A leucine at the start of a helix offers a binder both a greasy side chain and an accessible backbone at this site on PhoB, the phosphate regulon transcriptional regulatory protein from Katanobacteria. The partner here is a 94-residue minibinder. Nothing has been measured in the lab: every structure is computed, and every effect is judged from the predicted interface.

Target sequence: MANGRTILIIEDEAPAIFSISKALELSGYHVLQAFSAQEGARLALENHPDLIITDLVMPASSGMDVLKDLRRDIWGKNAKVIVFTNLSGDEHKANANKYQVDKYLIKTDTSLKDLTECVSQLLSDNDAKQP

Starting binder: MSEIDKIAEEFKGLSPDEQYEALKKLLEEAKKNGGVKYYLELFQKLGLKALKSKKLYEIALEITEAYAEKSKDKEPKLAAYDAYFKMGQAMKKR

Predicted complex (target, then binder):
Amino acid sequence: MANGRTILIIEDEAPAIFSISKALELSGYHVLQAFSAQEGARLALENHPDLIITDLVMPASSGMDVLKDLRRDIWGKNAKVIVFTNLSGDEHKANANKYQVDKYLIKTDTSLKDLTECVSQLLSDNDAKQP
Amino acid sequence: MSEIDKIAEEFKGLSPDEQYEALKKLLEEAKKNGGVKYYLELFQKLGLKALKSKKLYEIALEITEAYAEKSKDKEPKLAAYDAYFKMGQAMKKR
């Protein structure tokens, strides 16, 4: 199921980042945590995780800034991204999609089981790497 | 009415200090006995509105972790983390 894949979670709320991380670790993923947009962008560019999960609403900065910084980088142009946020509305989703996000999930509508299934599905699409 | 529904209704009537003591007892039981399914159902029914202080949020995290650490069934662990996640989301609605 999880083939040594690394997931970066960018989320300023400790309870959310904790429970999301635990759910993903239960599925066998290695999880990196960032509590700010700046830390998240740095860890993404340093570690090249297989998937990035980011909130959009953070007190000092926006997850849109993470997406912008990521897409300016040569590796980051193609990085897989799930936006996982309570920021609802077609405008916000459209804005995030301009940065080529793979999924836009609303926290209040999405169980952690749904999230881990979405992650598995996205990473399975990249399992086309053959020996 | 189920037993868990009666417990949740009684819990809502407790003062913040009484809620804290009740949750401390649940934590001790989770640590000793490996937790039981009813803790997860209780937290799912209680939600954000029943927990009136930041201390209650912290003790709920400890209960969730104690349950998850002792259960070897993936479904109970994932359900525990999801319940905790939802409680954390409800705190943002202040």

That leucine is the target's L112, and the binder's fifth helix lies across it with L78, D82 and F85. The fourth helix brings the binder's Y57 and L61 against the target's P15 and F18. Each mutant is built on the best design so far, the baseline, and compared with it. Substitutions always refer to the binder.

Y57R/L61I/F85Y changes both of those fourth-helix residues along with F85, which sits among the target's A16, I20, F84, K107 and L112. It is predicted to weaken binding, and the baseline stays. The binder can no longer be placed with confidence. A hydroxyl may be unwelcome in the largely nonpolar pocket around F85, but the other substitutions could equally be responsible.

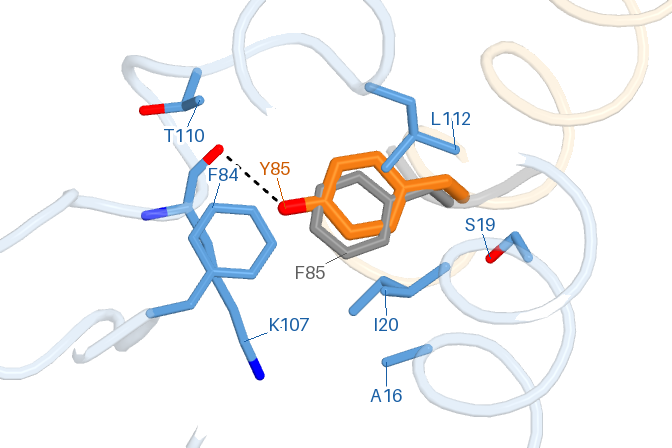
F85Y with target residues including I20, F84 and L112; in the close-ups the old side chain is gray, the new one orange and the target's residues blue. Throughout, dashed lines are the polar contacts of just the one model drawn; the text counts only contacts that most of the models share.

L61E/E65D alters the leucine against the target's F18 and, a turn along the helix, a glutamate with no steady contact. The predicted complex is tighter, and this becomes the baseline. E61 still lies against F18, D65 forms a salt bridge with the target's K22, and the binder's T64 and Y81 now reach F18 too. The charge pair and the extra cover for that ring are both plausible reasons, though the substitutions cannot be credited separately.

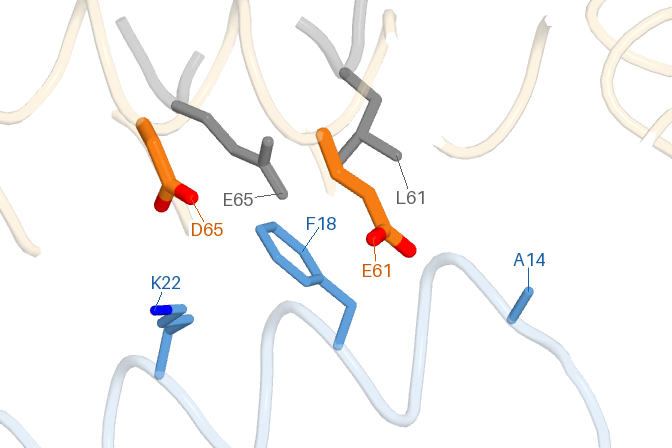
L61E and E65D with the target's A14, F18 and K22.

Y81V/Q89M replaces a tyrosine spanning the target's F18, K22 and L26, and a glutamine that hydrogen bonds to the target's N86 and leans on K107. This binder is expected to bind much less tightly and is dropped. No reliable arrangement emerges. Valine lacks the ring's reach and methionine cannot reproduce the amide's hydrogen bond, so either loss might account for it.

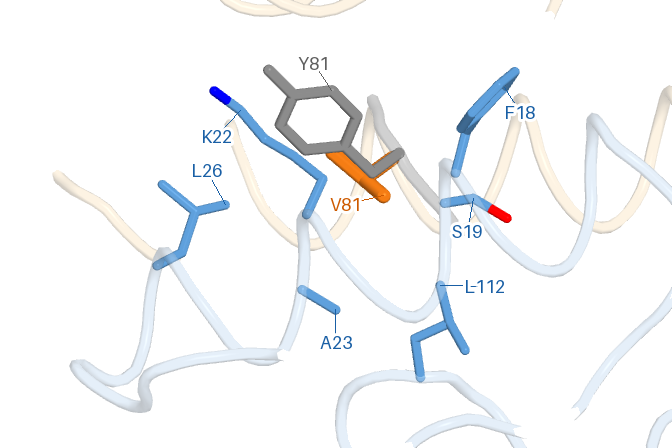
Y81V with target residues including F18, K22 and L26.

L78Y/Y84G takes the leucine nestled against the target's A23, L112 and K113, and the tyrosine covering its P15 and F18. The pair is predicted to weaken binding greatly, and neither is kept. The docking is too uncertain to read. Tyrosine may crowd the leucine's space, while glycine removes a whole ring and tends to destabilize a helix.

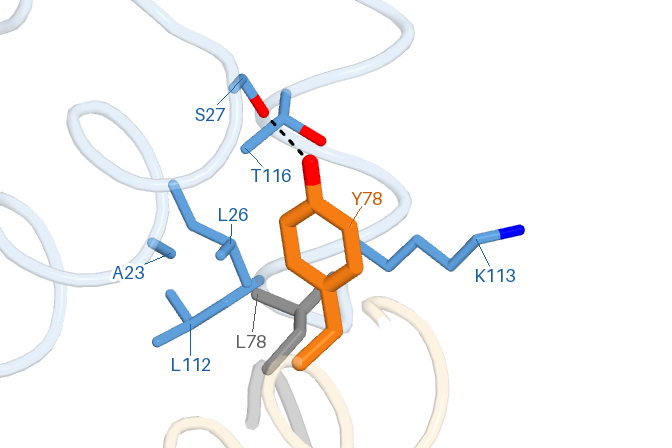
L78Y with target residues including A23, L112 and K113.

L51K changes a loop leucine that makes no steady contact with the target. The modelled complex is tighter, and K51 is carried forward. The lysine makes no lasting contact either, so the interface offers no explanation; an effect on the binder's own loop is possible.

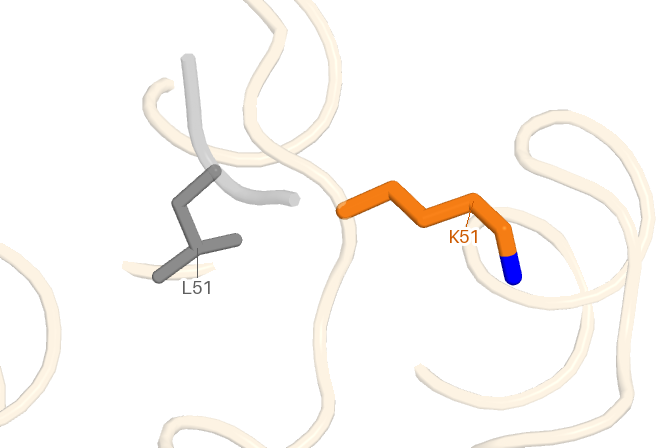
L51K, with the old binder laid onto the new pose and no target residue near enough to draw.

Y57I acts alone on the tyrosine, which in this baseline touches the target's A14 and P15. The binder is expected to hold less tightly, so the tyrosine stays. Isoleucine keeps A14 but loses P15, while the binder's K93 picks up the target's T108. Aromatic rings stack well on proline, and giving that up may be the cost in this background.

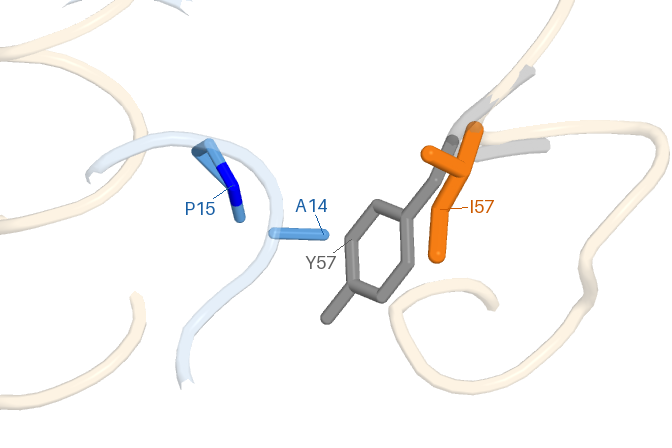
Y57I with the target's A14 and P15.

K70R swaps a fourth-helix lysine that has no regular partner on the target. It has essentially no predicted effect on binding and is not adopted. Arginine keeps the charge and likewise finds no partner.

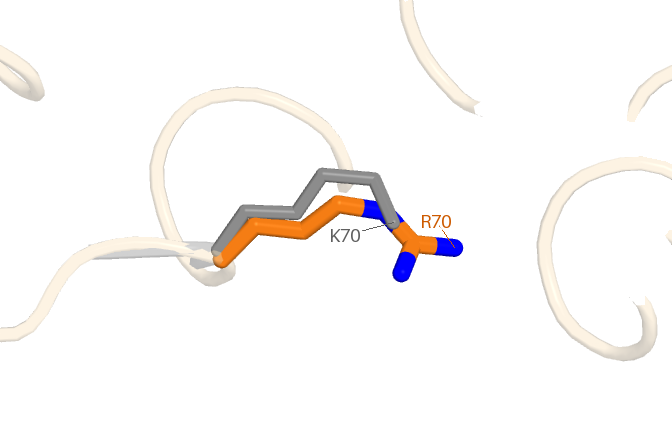
K70R, with no target residue close enough to show.

K49Y/Y57I/Y84F combines a third-helix position outside the interface with the tyrosines over the target's A14 and P15 (Y57) and P15 and F18 (Y84). The computed complex is about as tight as the baseline, which stands. Y49 stays clear of the target, I57 now touches P15, and the binder's F84 keeps the tyrosine's contacts. The binder's K52 gains a salt bridge to the target's E13, while T64 leaves F18. Something here apparently offsets the cost of Y57I alone.

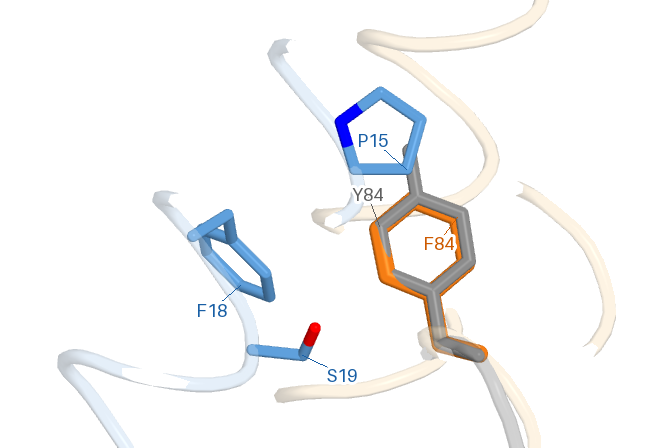
Y84F with the target's P15, F18 and S19.

E75P/D82E/F85H works along the fifth helix. E75 forms a salt bridge with the target's K113, D82 touches its S111 and L112 and hydrogen bonds to the L112 backbone, and F85 fills the pocket. The binder is predicted to bind far less tightly and is discarded.

P75 loses the salt bridge, whereas E82 keeps the backbone bond and adds one to K113. H85 hydrogen bonds to the target's S19 and retains I20 and L112, but gives up A16, F84 and K107. The binder's Y57 also loses A14, and L78 loses L112. The new hydrogen bonds seem not to repay a poorly filled pocket, a lost charge pair and a proline in a helix, though the share of each is unknown.

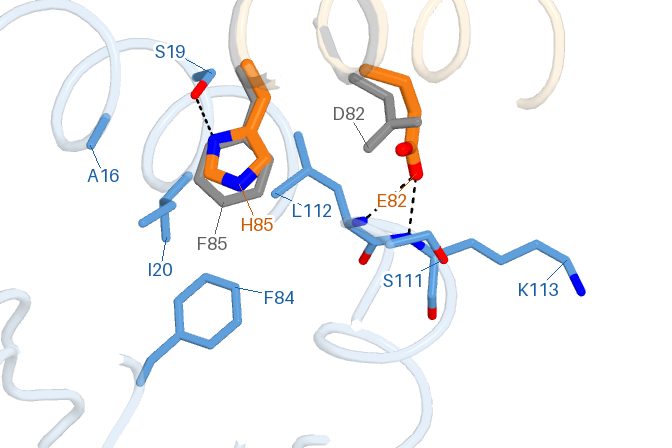
F85H and D82E with target residues including S19, I20, L112 and K113.

L46V shortens a third-helix leucine with no steady target contact. It is predicted to weaken binding, and leucine is retained. Valine does not engage the target either, yet the binder's Y57 moves from A14 and P15 to F18 and a hydrogen bond with Q33, and A60 replaces T64 against F18. A change in the binder's internal packing may be shifting the fourth helix.

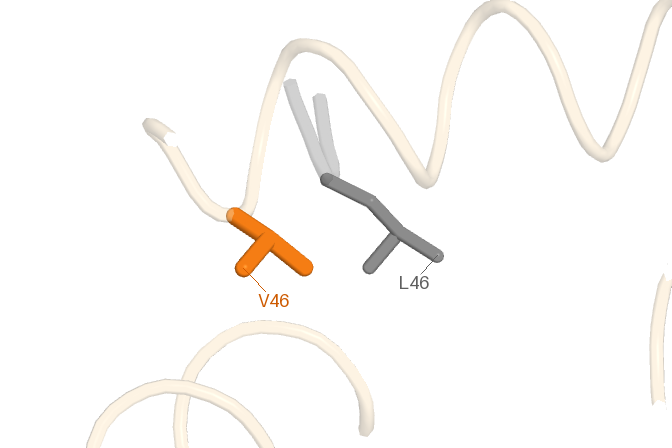
L46V, with the old binder superposed on the new pose and no target residue within drawing range.

E75D/L78Y/Y84I changes the salt-bridge partner of the target's K113, the leucine against its A23, L112 and K113, and the ring over its P15 and F18. The predicted complex is much looser, and the baseline holds. No dependable binding geometry is found. Both mutants containing L78Y have fared very badly, but both also remove the ring at position 84, so the blame remains unassigned.

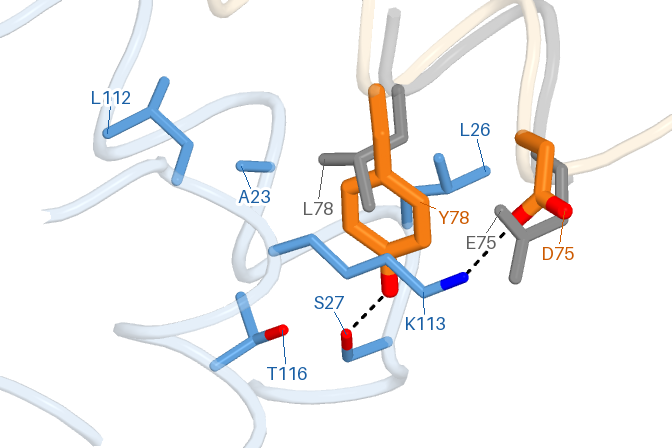
L78Y and E75D with target residues including A23, L26, L112 and K113.

E75N changes only the glutamate paired with the target's K113. This binder is expected to bind less tightly, so E75 remains. Asparagine merely grazes the target's L26. The binder's Y57 again leaves A14 and P15 for F18 and Q33, T64 loses F18, and K52 meets the target's F35. The lost charge pair is the simplest explanation, and it may have helped hold the binder in register.

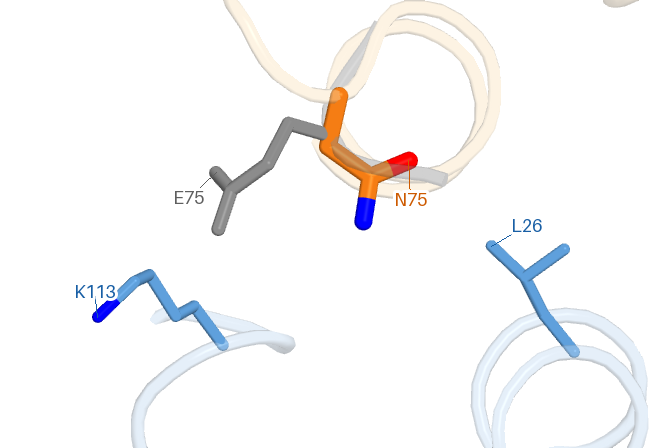
E75N with the target's L26 and K113.

Y57I/E61Q/Y84F alters the residues over the target's A14 and P15 (Y57), F18 (E61), and P15 and F18 (Y84). It is predicted to improve binding, and all three enter the baseline. I57 touches P15, Q61 stays on F18, and the binder's F84 covers both. T64 and Y81 lose F18, and the salt bridge from D65 to the target's K22 disappears, so that bridge looks dispensable. Isoleucine may suit this nonpolar patch better with phenylalanine beside it, although the same pair brought no gain alongside K49Y.

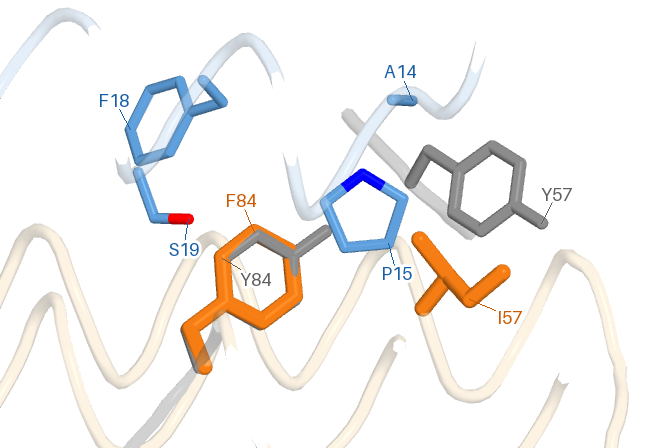
Y84F and Y57I with the target's A14, P15, F18 and S19.

A50V enlarges a loop alanine that has no steady hold on the target. The modelled complex is far looser, and alanine is kept. Valine also stays off the target, while the binder's Y81 gains F18 and L26. Those contacts do not explain the drop; perhaps a branched side chain fits poorly in this loop.

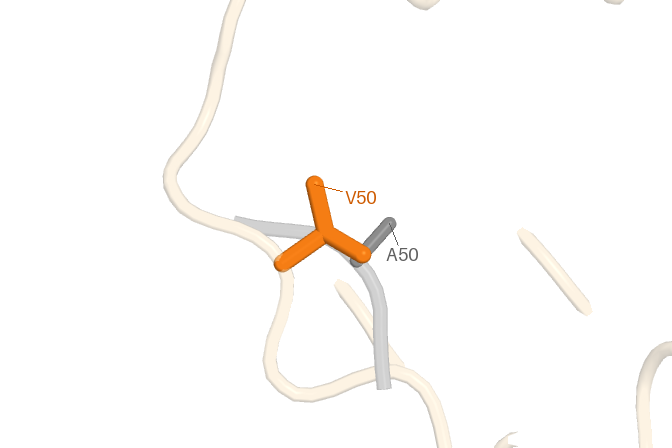
A50V, with the old binder laid over the new pose and no target residue near enough to appear.

Q61E restores the charge on the residue against the target's F18. The binder is expected to bind about as tightly as the baseline, which keeps Q61. Glutamate touches the same ring, presumably through the methylenes both side chains share. This suggests that neutralizing position 61 was not the main source of the earlier gain.

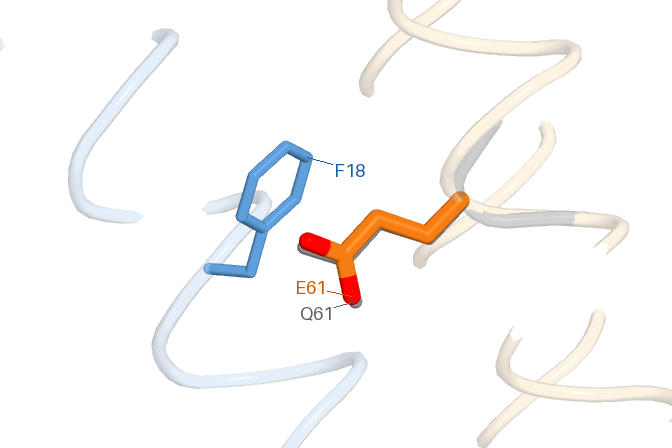
Q61E with the target's F18.

Y67L replaces a fourth-helix tyrosine that makes no consistent target contact. It is predicted to improve binding and joins the baseline. Leucine makes none either, so any benefit is presumably indirect, perhaps through how the binder's helices settle together.

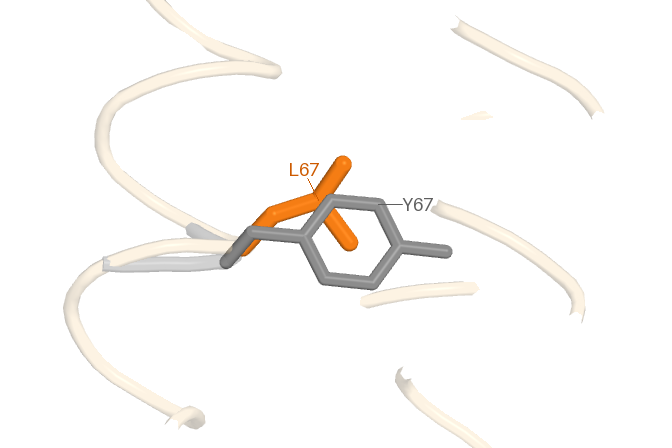
Y67L, with no target residue close enough to draw.

K92N changes a lysine that rests against the target's E13 but also lies near the like charge of its K107. The predicted complex is no different in any clear way, and K92 stays. Asparagine only brushes E13. Relief of repulsion may be cancelling the loss of a favorable contact.

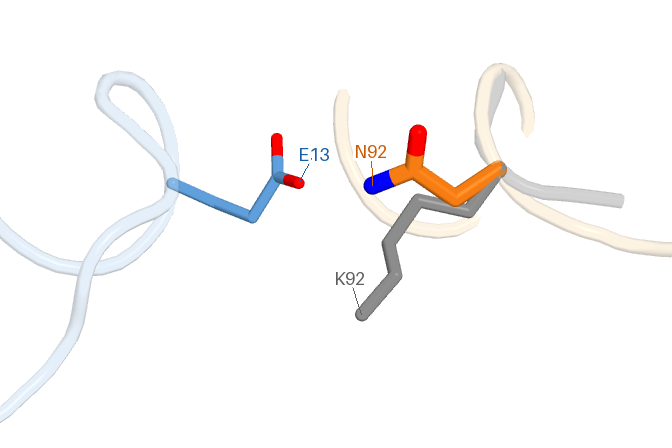
K92N with the target's E13.

The best design overall carries L51K/Y57I/L61Q/E65D/Y67L/Y84F. It is predicted to bind far better than the starting binder, with a confidently modelled interface.

Final binder: MSEIDKIAEEFKGLSPDEQYEALKKLLEEAKKNGGVKYYLELFQKLGLKAKKSKKLIEIAQEITDALAEKSKDKEPKLAAYDAFFKMGQAMKKR

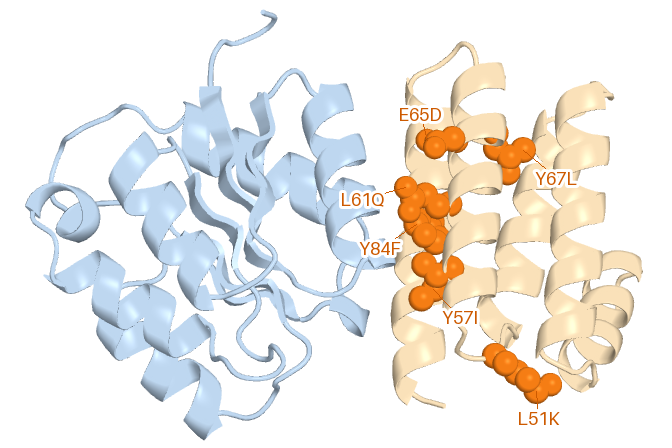
The whole final complex, with the target pale blue, the binder pale orange and side chains that differ from the start as orange spheres.

The predictions favor a binder whose fifth helix carries the interface. They favor phenylalanine at 85 in the pocket formed by the target's A16, I20, F84, K107 and L112, leucine at 78 against A23, and tyrosine at 81 along K22. An acid at 82 takes the hydrogen bond from the target's L112 backbone, and glutamine at 89 bonds to its N86. These positions were changed only in combination, so their individual importance is inferred. Glutamate at 75 is favored over asparagine directly, although its salt bridge to K113 is not a steady feature of the final model.

Over the target's P15 and F18, the predictions favor an aromatic ring at binder position 84, with isoleucine at 57 when that ring is phenylalanine, and either glutamine or glutamate at 61. Position 92 tolerates lysine or asparagine. They weigh against combinations that put polar rings in the pocket, add bulk at 78, strip the rings from 81 or 84, or place proline in the fifth helix. Away from the interface, they favor lysine at 51 and leucine at 67, and warn against valine at 46 or 50.